# Shaping a nanobody against a peptidylprolyl isomerase

One tryptophan stood out at this site on our target, a peptidylprolyl isomerase: it was the only residue contributed by a helix, amid aromatic strands and a set of loops. Every structure and every effect on binding described here was computed, and none was measured.

The target sequence: MSELKIEKIAPGDGKTFPTVGSLVTIHYEGTLENGKKFDSSRDRGKPFQTYIGVGQVIKGWDQGIPTLSLGEKAKLTIPGPLAYGPRGFPGLIPPNATLIFEVELLGIDN

The starting nanobody: QVQLVESGGGLVQAGDSLRLSCAASGRTFGNILRGWFRQALGKEREFVAVITYFGGLTYYTDSVKGRFTISRDNAKNTVYLQMNSLKPEDTAVYYCARFRDDYFDEDDMEKSVDYWGQGTQVTVSS

Here is the predicted structure of the unmutated complex.
């Protein structure tokens, strides 16, 4: 059964997609299923940059972000095994929690 | 095989700052947590701070909030602990740690660690 869910919020250019190892620039907001925010690049006032598809982020991002085109906003619903798994994160993310990310793909350096 | 090597410990005066480094060998994944514990003479090892490899999540024990900052440099596979406004009660051996990815016990954070560094001494004189 597929567990990663991607819902489009606003279209991107439909043409420019990350490849494995691309440096991407992303604004995001992460919430638990109950709506509690646990992380936000917007609250820090600075977009997050990472290499994608290479294990530098949670598995749900490595799988989901490459399906977005430049400028796209999407909601990623990421089940626990593709996120922080049975460990979670102290004080914020329970074990096996499903995480919901609203992401905006702001830049791609291929 | 993961190895963790701390550096940056030393003798300082109360009110000084010190930055610890923890270099790691081996593969790192985005869900891996790295952190710091400390053990004062005659006391149990206690949790200090933890950071995700991915994103901006940090978590601190209450006694260091506002004074200590954990950060990372993923290109160097290194985690840092910036310790400001040091107090004599911060005197301890500081251990860097890598948390397990399959188990978590908030009531016993030490049990949730699978790799330890050898420790670096921080001594804060009054």
């Amino acid at each position: 059964m597929s567990e990663l869910k991607i819902e489009k919020i606003a279209p991107g250019d439909g043409k420019t997609f990350p490849t494995v190892g691309s440096l991407v620039t992303i604004h995001y907001e992460g919430t638990l299923e109950n709506g509690k925010k646990f992380d936000s690049s917007r609250d820090r006032g600075k977009p997050f940059q990472t290499y994608i598809g290479v294990g530098q982020v949670i598995k749900g991002w490595d799988q989901g972000i490459p399906t977005l085109s430049l400028g796209e906003k999407a909601k990623l619903t990421i089940p626990g095994p593709l996120a922080y798994g049975p460990r979670g994160f102290p004080g914020l993310i329970p074990p096996n929690a499903t995480l919901i990310f609203e992401v905006e793909l702001l830049g791609i350096d291929n | 095989q993961v190895q963790l090597v701390e550096s940056g410990g030393g003798l300082v005066q109360a009110g000084d700052s010190l930055r610890l480094s923890c270099a790691a060998s081996g593969r790192t994944f985005g869900n891996i947590l790295r952190g710091w514990f400390r053990q004062a003479l005659g006391k149990e090892r206690e949790f200090v701070a933890v950071i995700t490899y991915f994103g901006g999540l940090t978590y601190y024990t209450d006694s260091v909030k506002g004074r200590f900052t954990i950060s990372r440099d993923n290109a160097k596979n290194t985690v840092y602990l910036q310790m400001n406004s040091l107090k004599p009660e911060d005197t301890a051996v500081y251990y860097c740690a890598r948390f397990r990815d399959d188990y978590f016990d908030e009531d016993d954070m030490e049990k949730s660690v699978d790799y330890w560094g050898q420790g670096t001494q921080v001594t804060v004189s009054s």

Numbering ran sequentially along each chain, with no antibody scheme. The tryptophan was target W61, and the binder initially met it, along with target F48, V57 and I58, through F54 in CDR2. Binder L33, V50, T52, L57 and Y59 gathered around target F89, while CDR3 reached target R87 and P90. Each mutant was built on the running best and compared with it.

## 1. T52D and D105G

Relative to the starting design, T52D with D105G greatly strengthened the predicted association. In CDR2, D52 kept the threonine's packing against target Y84 and F89 and added a hydrogen bond to Y84, despite lying near the like charge of target D39. CDR3 position 105 had no steady contact before or after. The new bond was a plausible cause, though neither substitution was tested alone. Both were carried forward.

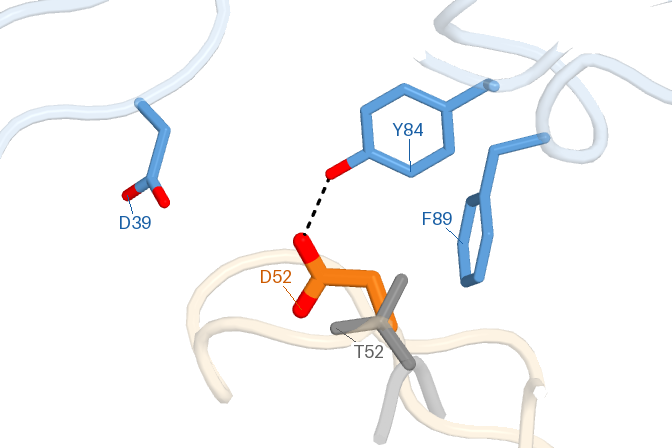
T52D beside target D39, Y84 and F89, with the old side chain gray, the new one orange and target residues blue. Each close-up shows one of several predicted models, with close polar atoms joined by dashes; some don't hold up in repeat predictions, and the text doesn't count them.

## 2. G55F

The computed outcome of G55F for engagement of the target was a large improvement. This CDR2 glycine had made no steady contact, whereas the phenylalanine packed against target Y28, F48, V57, I58, W61 and F101, probably filling a hydrophobic pocket. The pose shifted too: binder N31 gained hydrogen bonds to target R87 and the Y84 backbone, and binder D52 moved clear of target D39. This mutant became the running best.

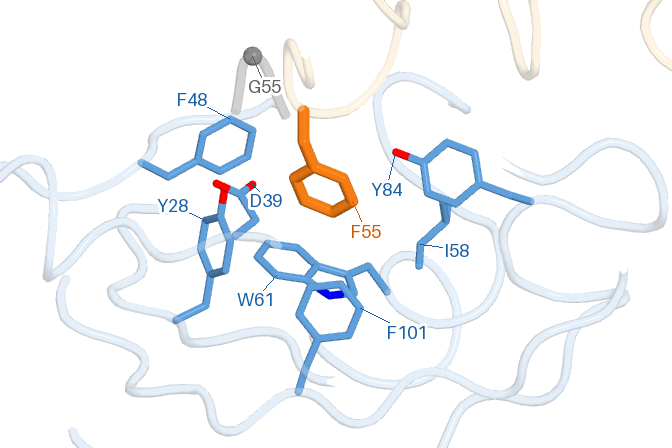
G55F among target Y28, D39, F48, I58, W61, Y84 and F101.

## 3. L33A

L33A was expected to weaken binding. The CDR1 leucine had rested on target R87 and F89, but alanine only grazed R87, and binder N31 lost the hydrogen bonds it had just gained. A methyl group was apparently too short to reach F89, so leucine stayed.

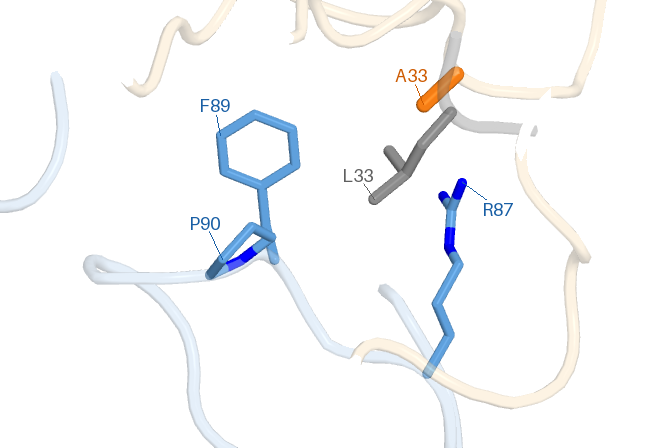
L33A with target R87, F89 and P90.

## 4. D107L

In the modelled complex, the D107L mutant bound about as favorably as the running best. Neither side chain at this CDR3 position held a steady contact, so the added hydrophobic surface presumably had nothing to settle against. The substitution was not kept.

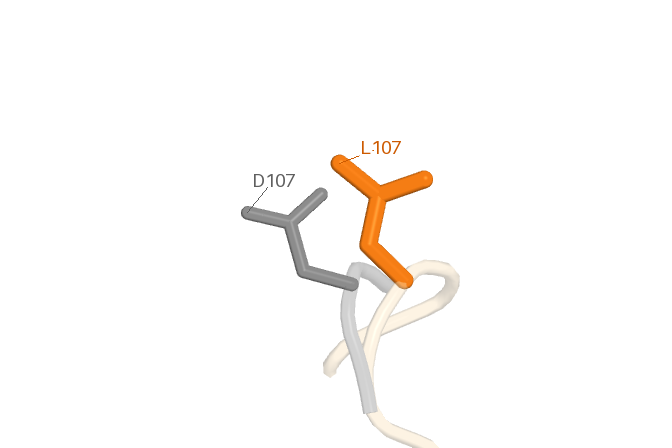
D107L, with no target residue close enough to be drawn.

## 5. F54V and R100W

What F54V and R100W produced was much weaker predicted binding. In CDR2, F54 had covered target Q56, V57, I58 and Y84, and valine reached only V57. In CDR3, R100 had brushed target R87, while tryptophan found no steady partner. Losing the ring at 54 was the likelier cost, though the pairing left that unproven. Both were dropped.

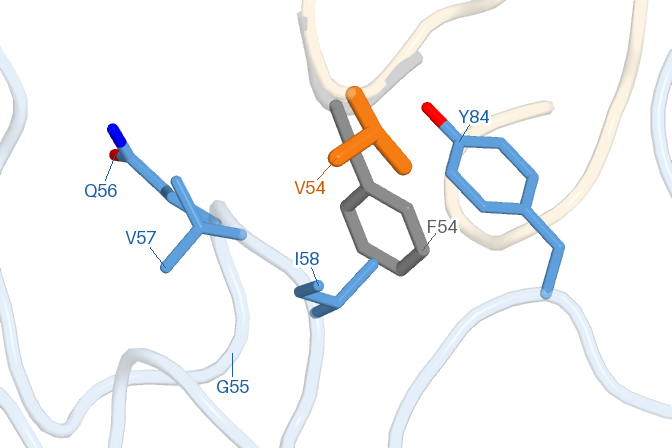
F54V with target G55, Q56, V57, I58 and Y84.

## 6. N31D

Relative to the running best, N31D weakened the modelled association. The CDR1 asparagine had packed on target Y84 and hydrogen-bonded to its backbone and to R87; aspartate kept none of this. An acid near an arginine might look attractive, but asparagine can donate hydrogen bonds and a charged aspartate side chain cannot, which may explain the loss. Asparagine remained.

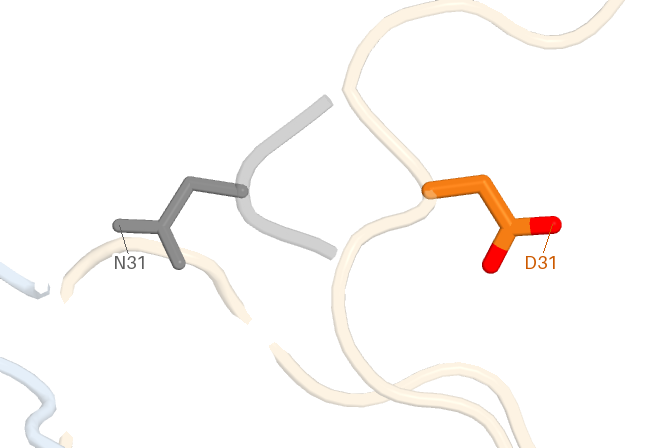
N31D, with the old binder laid onto the new pose and no target residue near enough to draw.

## 7. L57E

The predicted outcome of L57E was a large loss. This CDR2 leucine had lain against target F38, D39, Y84, F89 and L92. Glutamate retained only F89 and L92, and the pose shifted, pulling binder N31 off Y84. A carboxylate probably suited neither the hydrophobic surface nor the nearby target D39, and the mutant was set aside.

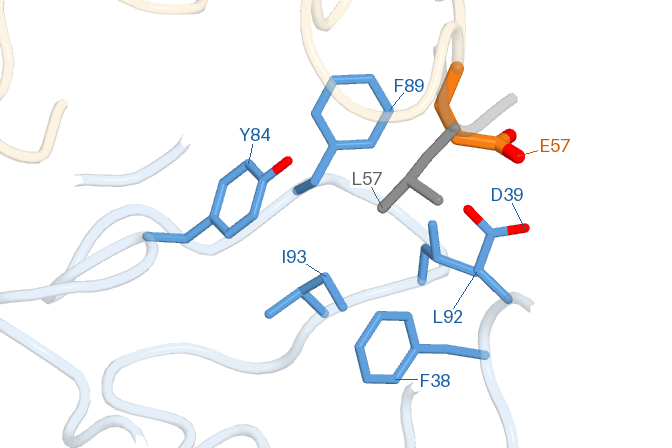
L57E with target F38, D39, Y84, F89, L92 and I93.

## 8. F54S and Y103S

F54S with Y103S was expected to weaken binding sharply. S54 touched target V57 and hydrogen-bonded to the I58 backbone, but gave up the ring's packing on Q56, I58 and Y84. CDR3 position 103 skimmed target R87 either way. One polar bond seemed a poor trade for a broad aromatic face, although Y103S may have contributed. Neither was retained.

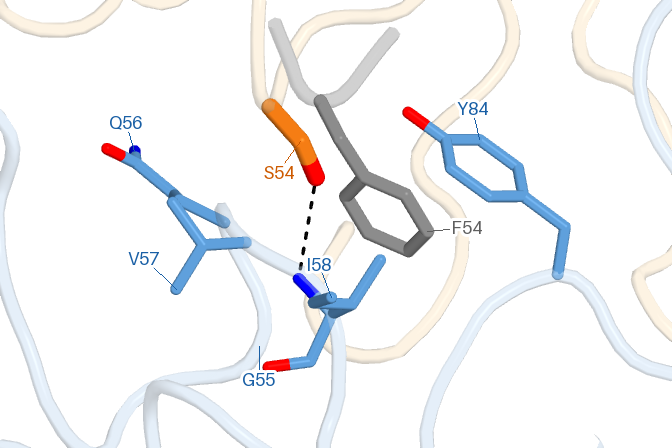
F54S with target G55, Q56, V57, I58 and Y84.

## 9. Y53F and F104Y

In simulations, the mutant carrying Y53F and F104Y was predicted to bind far less favorably than the running best. Removing the hydroxyl at CDR2 position 53 loosened its contact with target Q56. Adding one at CDR3 position 104 replaced packing on target R87 and P90 with glancing contacts to P86, R87 and P95. Binder N31 also left target Y84. Either substitution could have been responsible, and both were discarded.

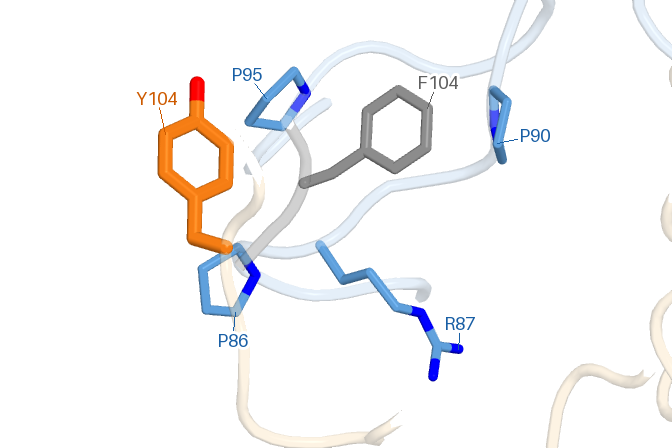
F104Y with target P86, R87, P90 and P95.

## 10. L57S and R100P

What L57S and R100P produced was far weaker predicted binding, with no reliable placement of the nanobody from which to read new contacts. Serine removed most of the side chain that had spanned target F38, Y84, F89 and L92, while proline may have distorted CDR3. The two effects could not be separated, and the running best stood.

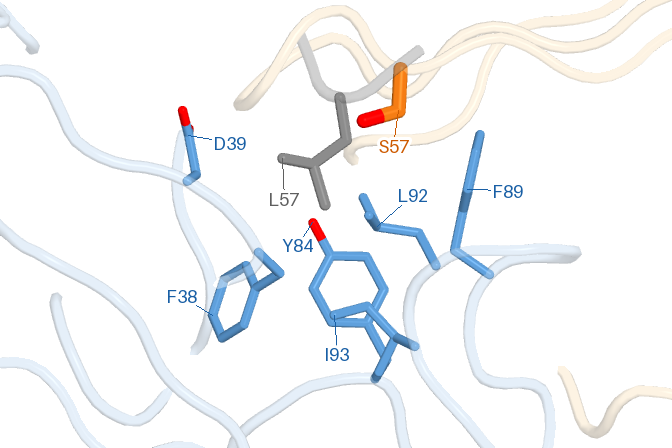
L57S with target F38, D39, Y84, F89, L92 and I93.

## 11. Y103W

Y103W left the predicted association essentially unaltered. Both rings made only fleeting contact with target R87, suggesting that this CDR3 position lay too far out for extra bulk to help. Tyrosine was kept.

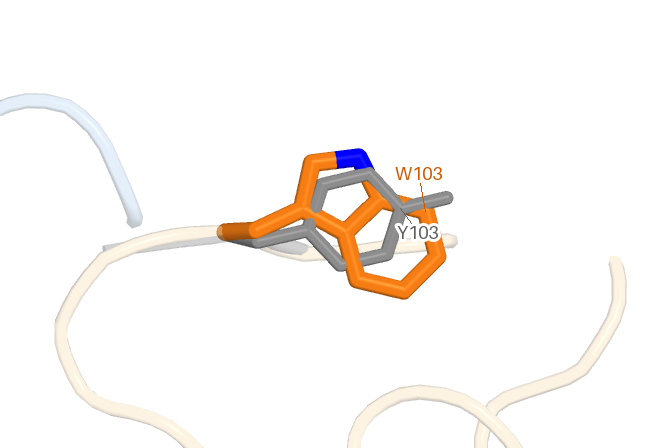
Y103W, with no target residue within drawing range.

## 12. D102L

The computed outcome of D102L was a loss. The CDR3 aspartate had grazed target P86, the leucine grazed R87, and binder Y103 gained packing on target P95. These contacts did not explain the decline. Aspartate stayed.

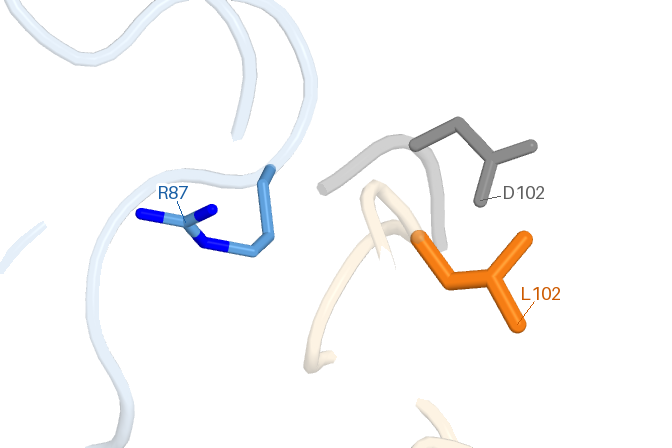
D102L near target R87, with the old binder laid onto the new pose.

## 13. V50L and L57V

V50L with L57V was expected to weaken binding considerably. CDR2 position 50 packed on target F89 with either side chain, but V57 in the binder held only target D39 and F89, losing F38, Y84 and L92. Position 57 therefore seemed to need leucine's reach as well as its hydrophobicity, though crowding by L50 could not be excluded. Neither went forward.

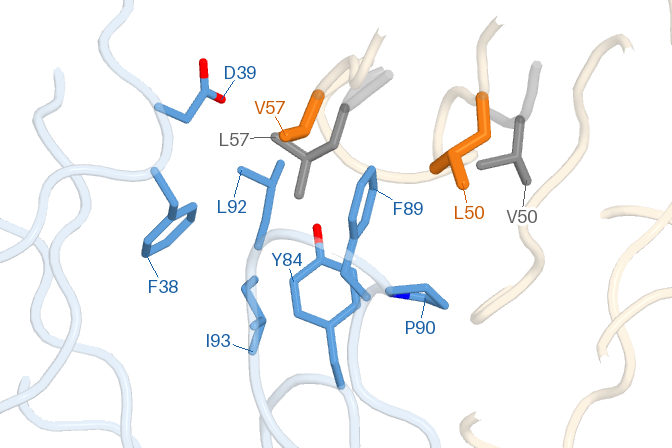
L57V and V50L with target F38, D39, Y84, F89, P90, L92 and I93.

## 14. F54V and F55L

In the modelled complex, the mutant with F54V and F55L bound much less favorably than the running best. V54 kept target V57, I58 and Y84 but lost Q56. L55 touched target W61, Y84 and F101 but no longer met Y28, F48, V57 or I58. Two smaller aliphatic side chains probably underfilled the space, with the share of each unknown. Both phenylalanines remained.

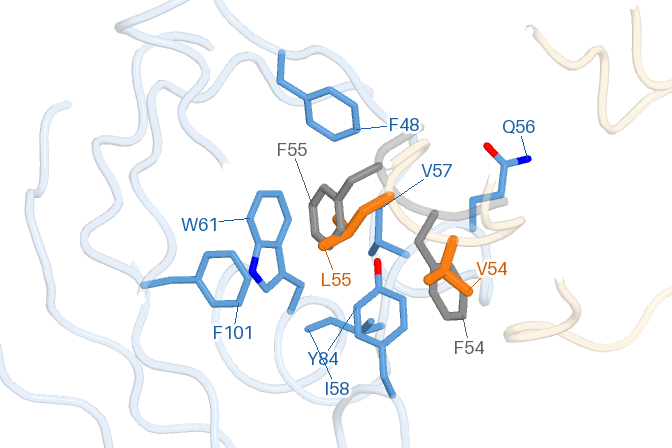
F55L and F54V with target F48, Q56, V57, I58, W61, Y84 and F101.

## 15. F104W

What F104W produced was roughly unaltered predicted binding. Tryptophan gave up target R87 but still packed on P90. Aromatic rings sit well against proline, and preserving that contact may have been enough. The substitution was not adopted.

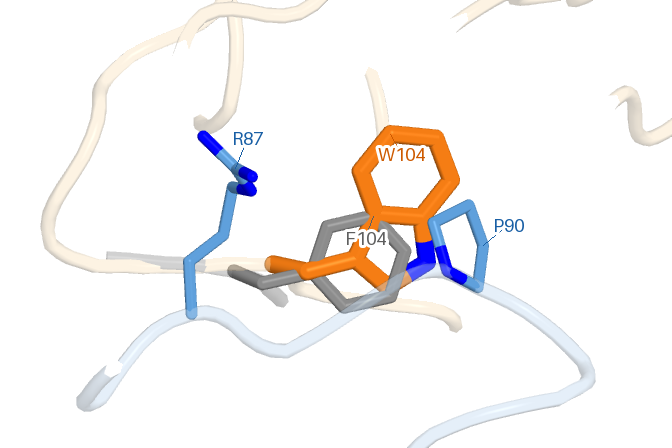
F104W with target R87 and P90.

## 16. F104D and M109P

Relative to the running best, F104D with M109P weakened the computed association. D104 lost target P90 and only brushed R87, while CDR3 position 109 had no steady contact as either residue. The missing ring was the more visible explanation, and the pair was not kept.

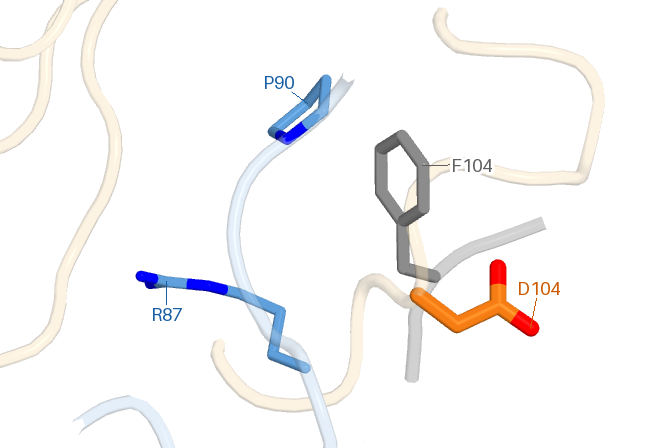
F104D with target R87 and P90.

## 17. I51F

The predicted outcome of I51F was a loss. Both residues at this CDR2 position merely skimmed target F89, yet other contacts rearranged: binder V50 gained target P90, while binder N31 left target Y84 and binder Y53 left target Q56. The larger ring may have disturbed the packing that supported the loops. Isoleucine stayed.

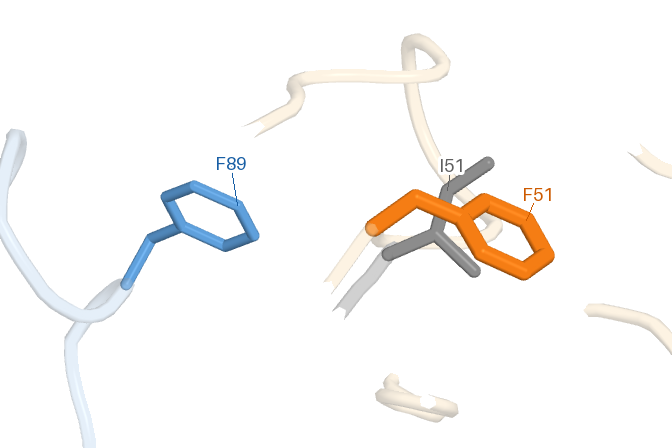
I51F near target F89.

## 18. I32L

I32L was expected to weaken binding. Either isomer only grazed target R87, but with leucine the adjacent binder N31 lost its hold on target Y84 and a hydrogen bond to R87. Isoleucine's branching near the backbone may have helped position CDR1, and it was retained.

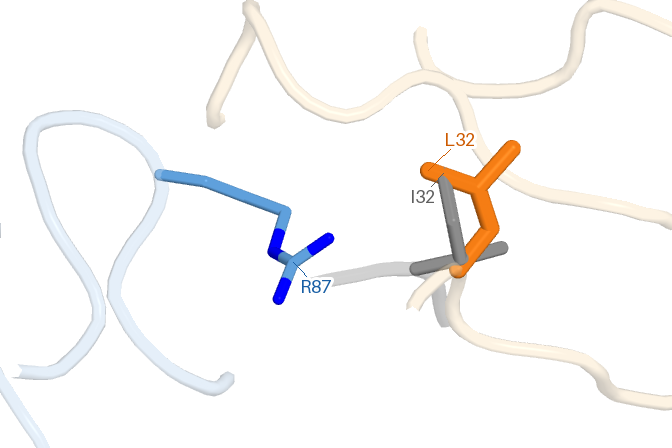
I32L near target R87.

## 19. M109P

In simulations, the M109P mutant was predicted to bind more favorably than the running best. Neither residue made a steady target contact, so direct interactions did not explain the gain; proline may have steadied CDR3. The result also pointed to F104D as the cause of the loss in mutant 16. M109P was carried forward.

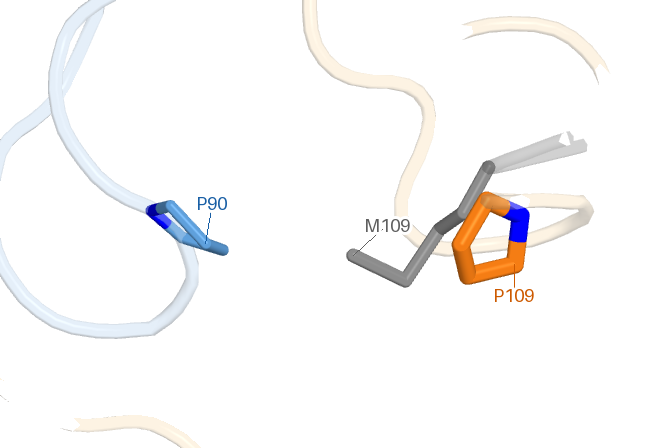
M109P near target P90.

## What the target wanted

The best design overall combined T52D, G55F, D105G and M109P. It had a confidently modelled interface and was predicted to bind far better than the start.

Its sequence: QVQLVESGGGLVQAGDSLRLSCAASGRTFGNILRGWFRQALGKEREFVAVIDYFFGLTYYTDSVKGRFTISRDNAKNTVYLQMNSLKPEDTAVYYCARFRDDYFGEDDPEKSVDYWGQGTQVTVSS

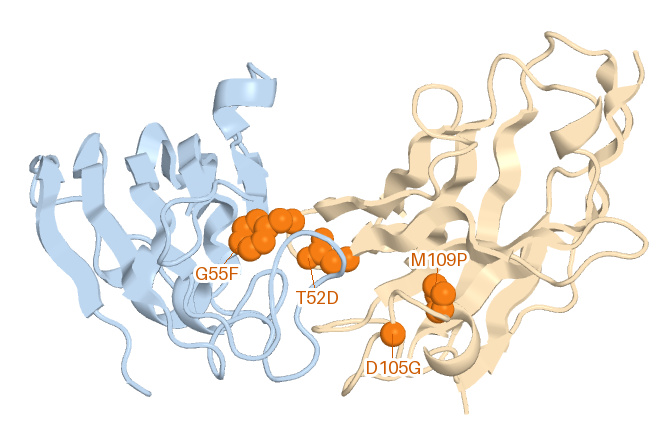
The whole final complex, with the target pale blue, the binder pale orange and side chains that differ from the start as orange spheres.

The predictions favored an interface carried mainly by CDR2. They called for phenylalanine at binder position 55, against target W61 and its hydrophobic neighbors, and leucine at 57, spanning target F38, Y84, F89 and L92. A second ring at 54 and an aspartate at 52, hydrogen-bonded to target Y84, were also favored, though only on evidence from paired substitutions.

In CDR1, the predictions favored asparagine at 31 for its bonds to target Y84 and R87, with isoleucine beside it and leucine at 33 reaching target F89. In CDR3, they favored phenylalanine or tryptophan at 104 against target P90, and proline at 109.

The changes to avoid, by these predictions, were shrinking the hydrophobic anchors, placing an acid at 31, 57 or 104, and altering I32, I51 or D102, which mattered despite scarcely touching the target. Extra hydrophobic bulk at the peripheral positions 103 and 107 brought no predicted benefit.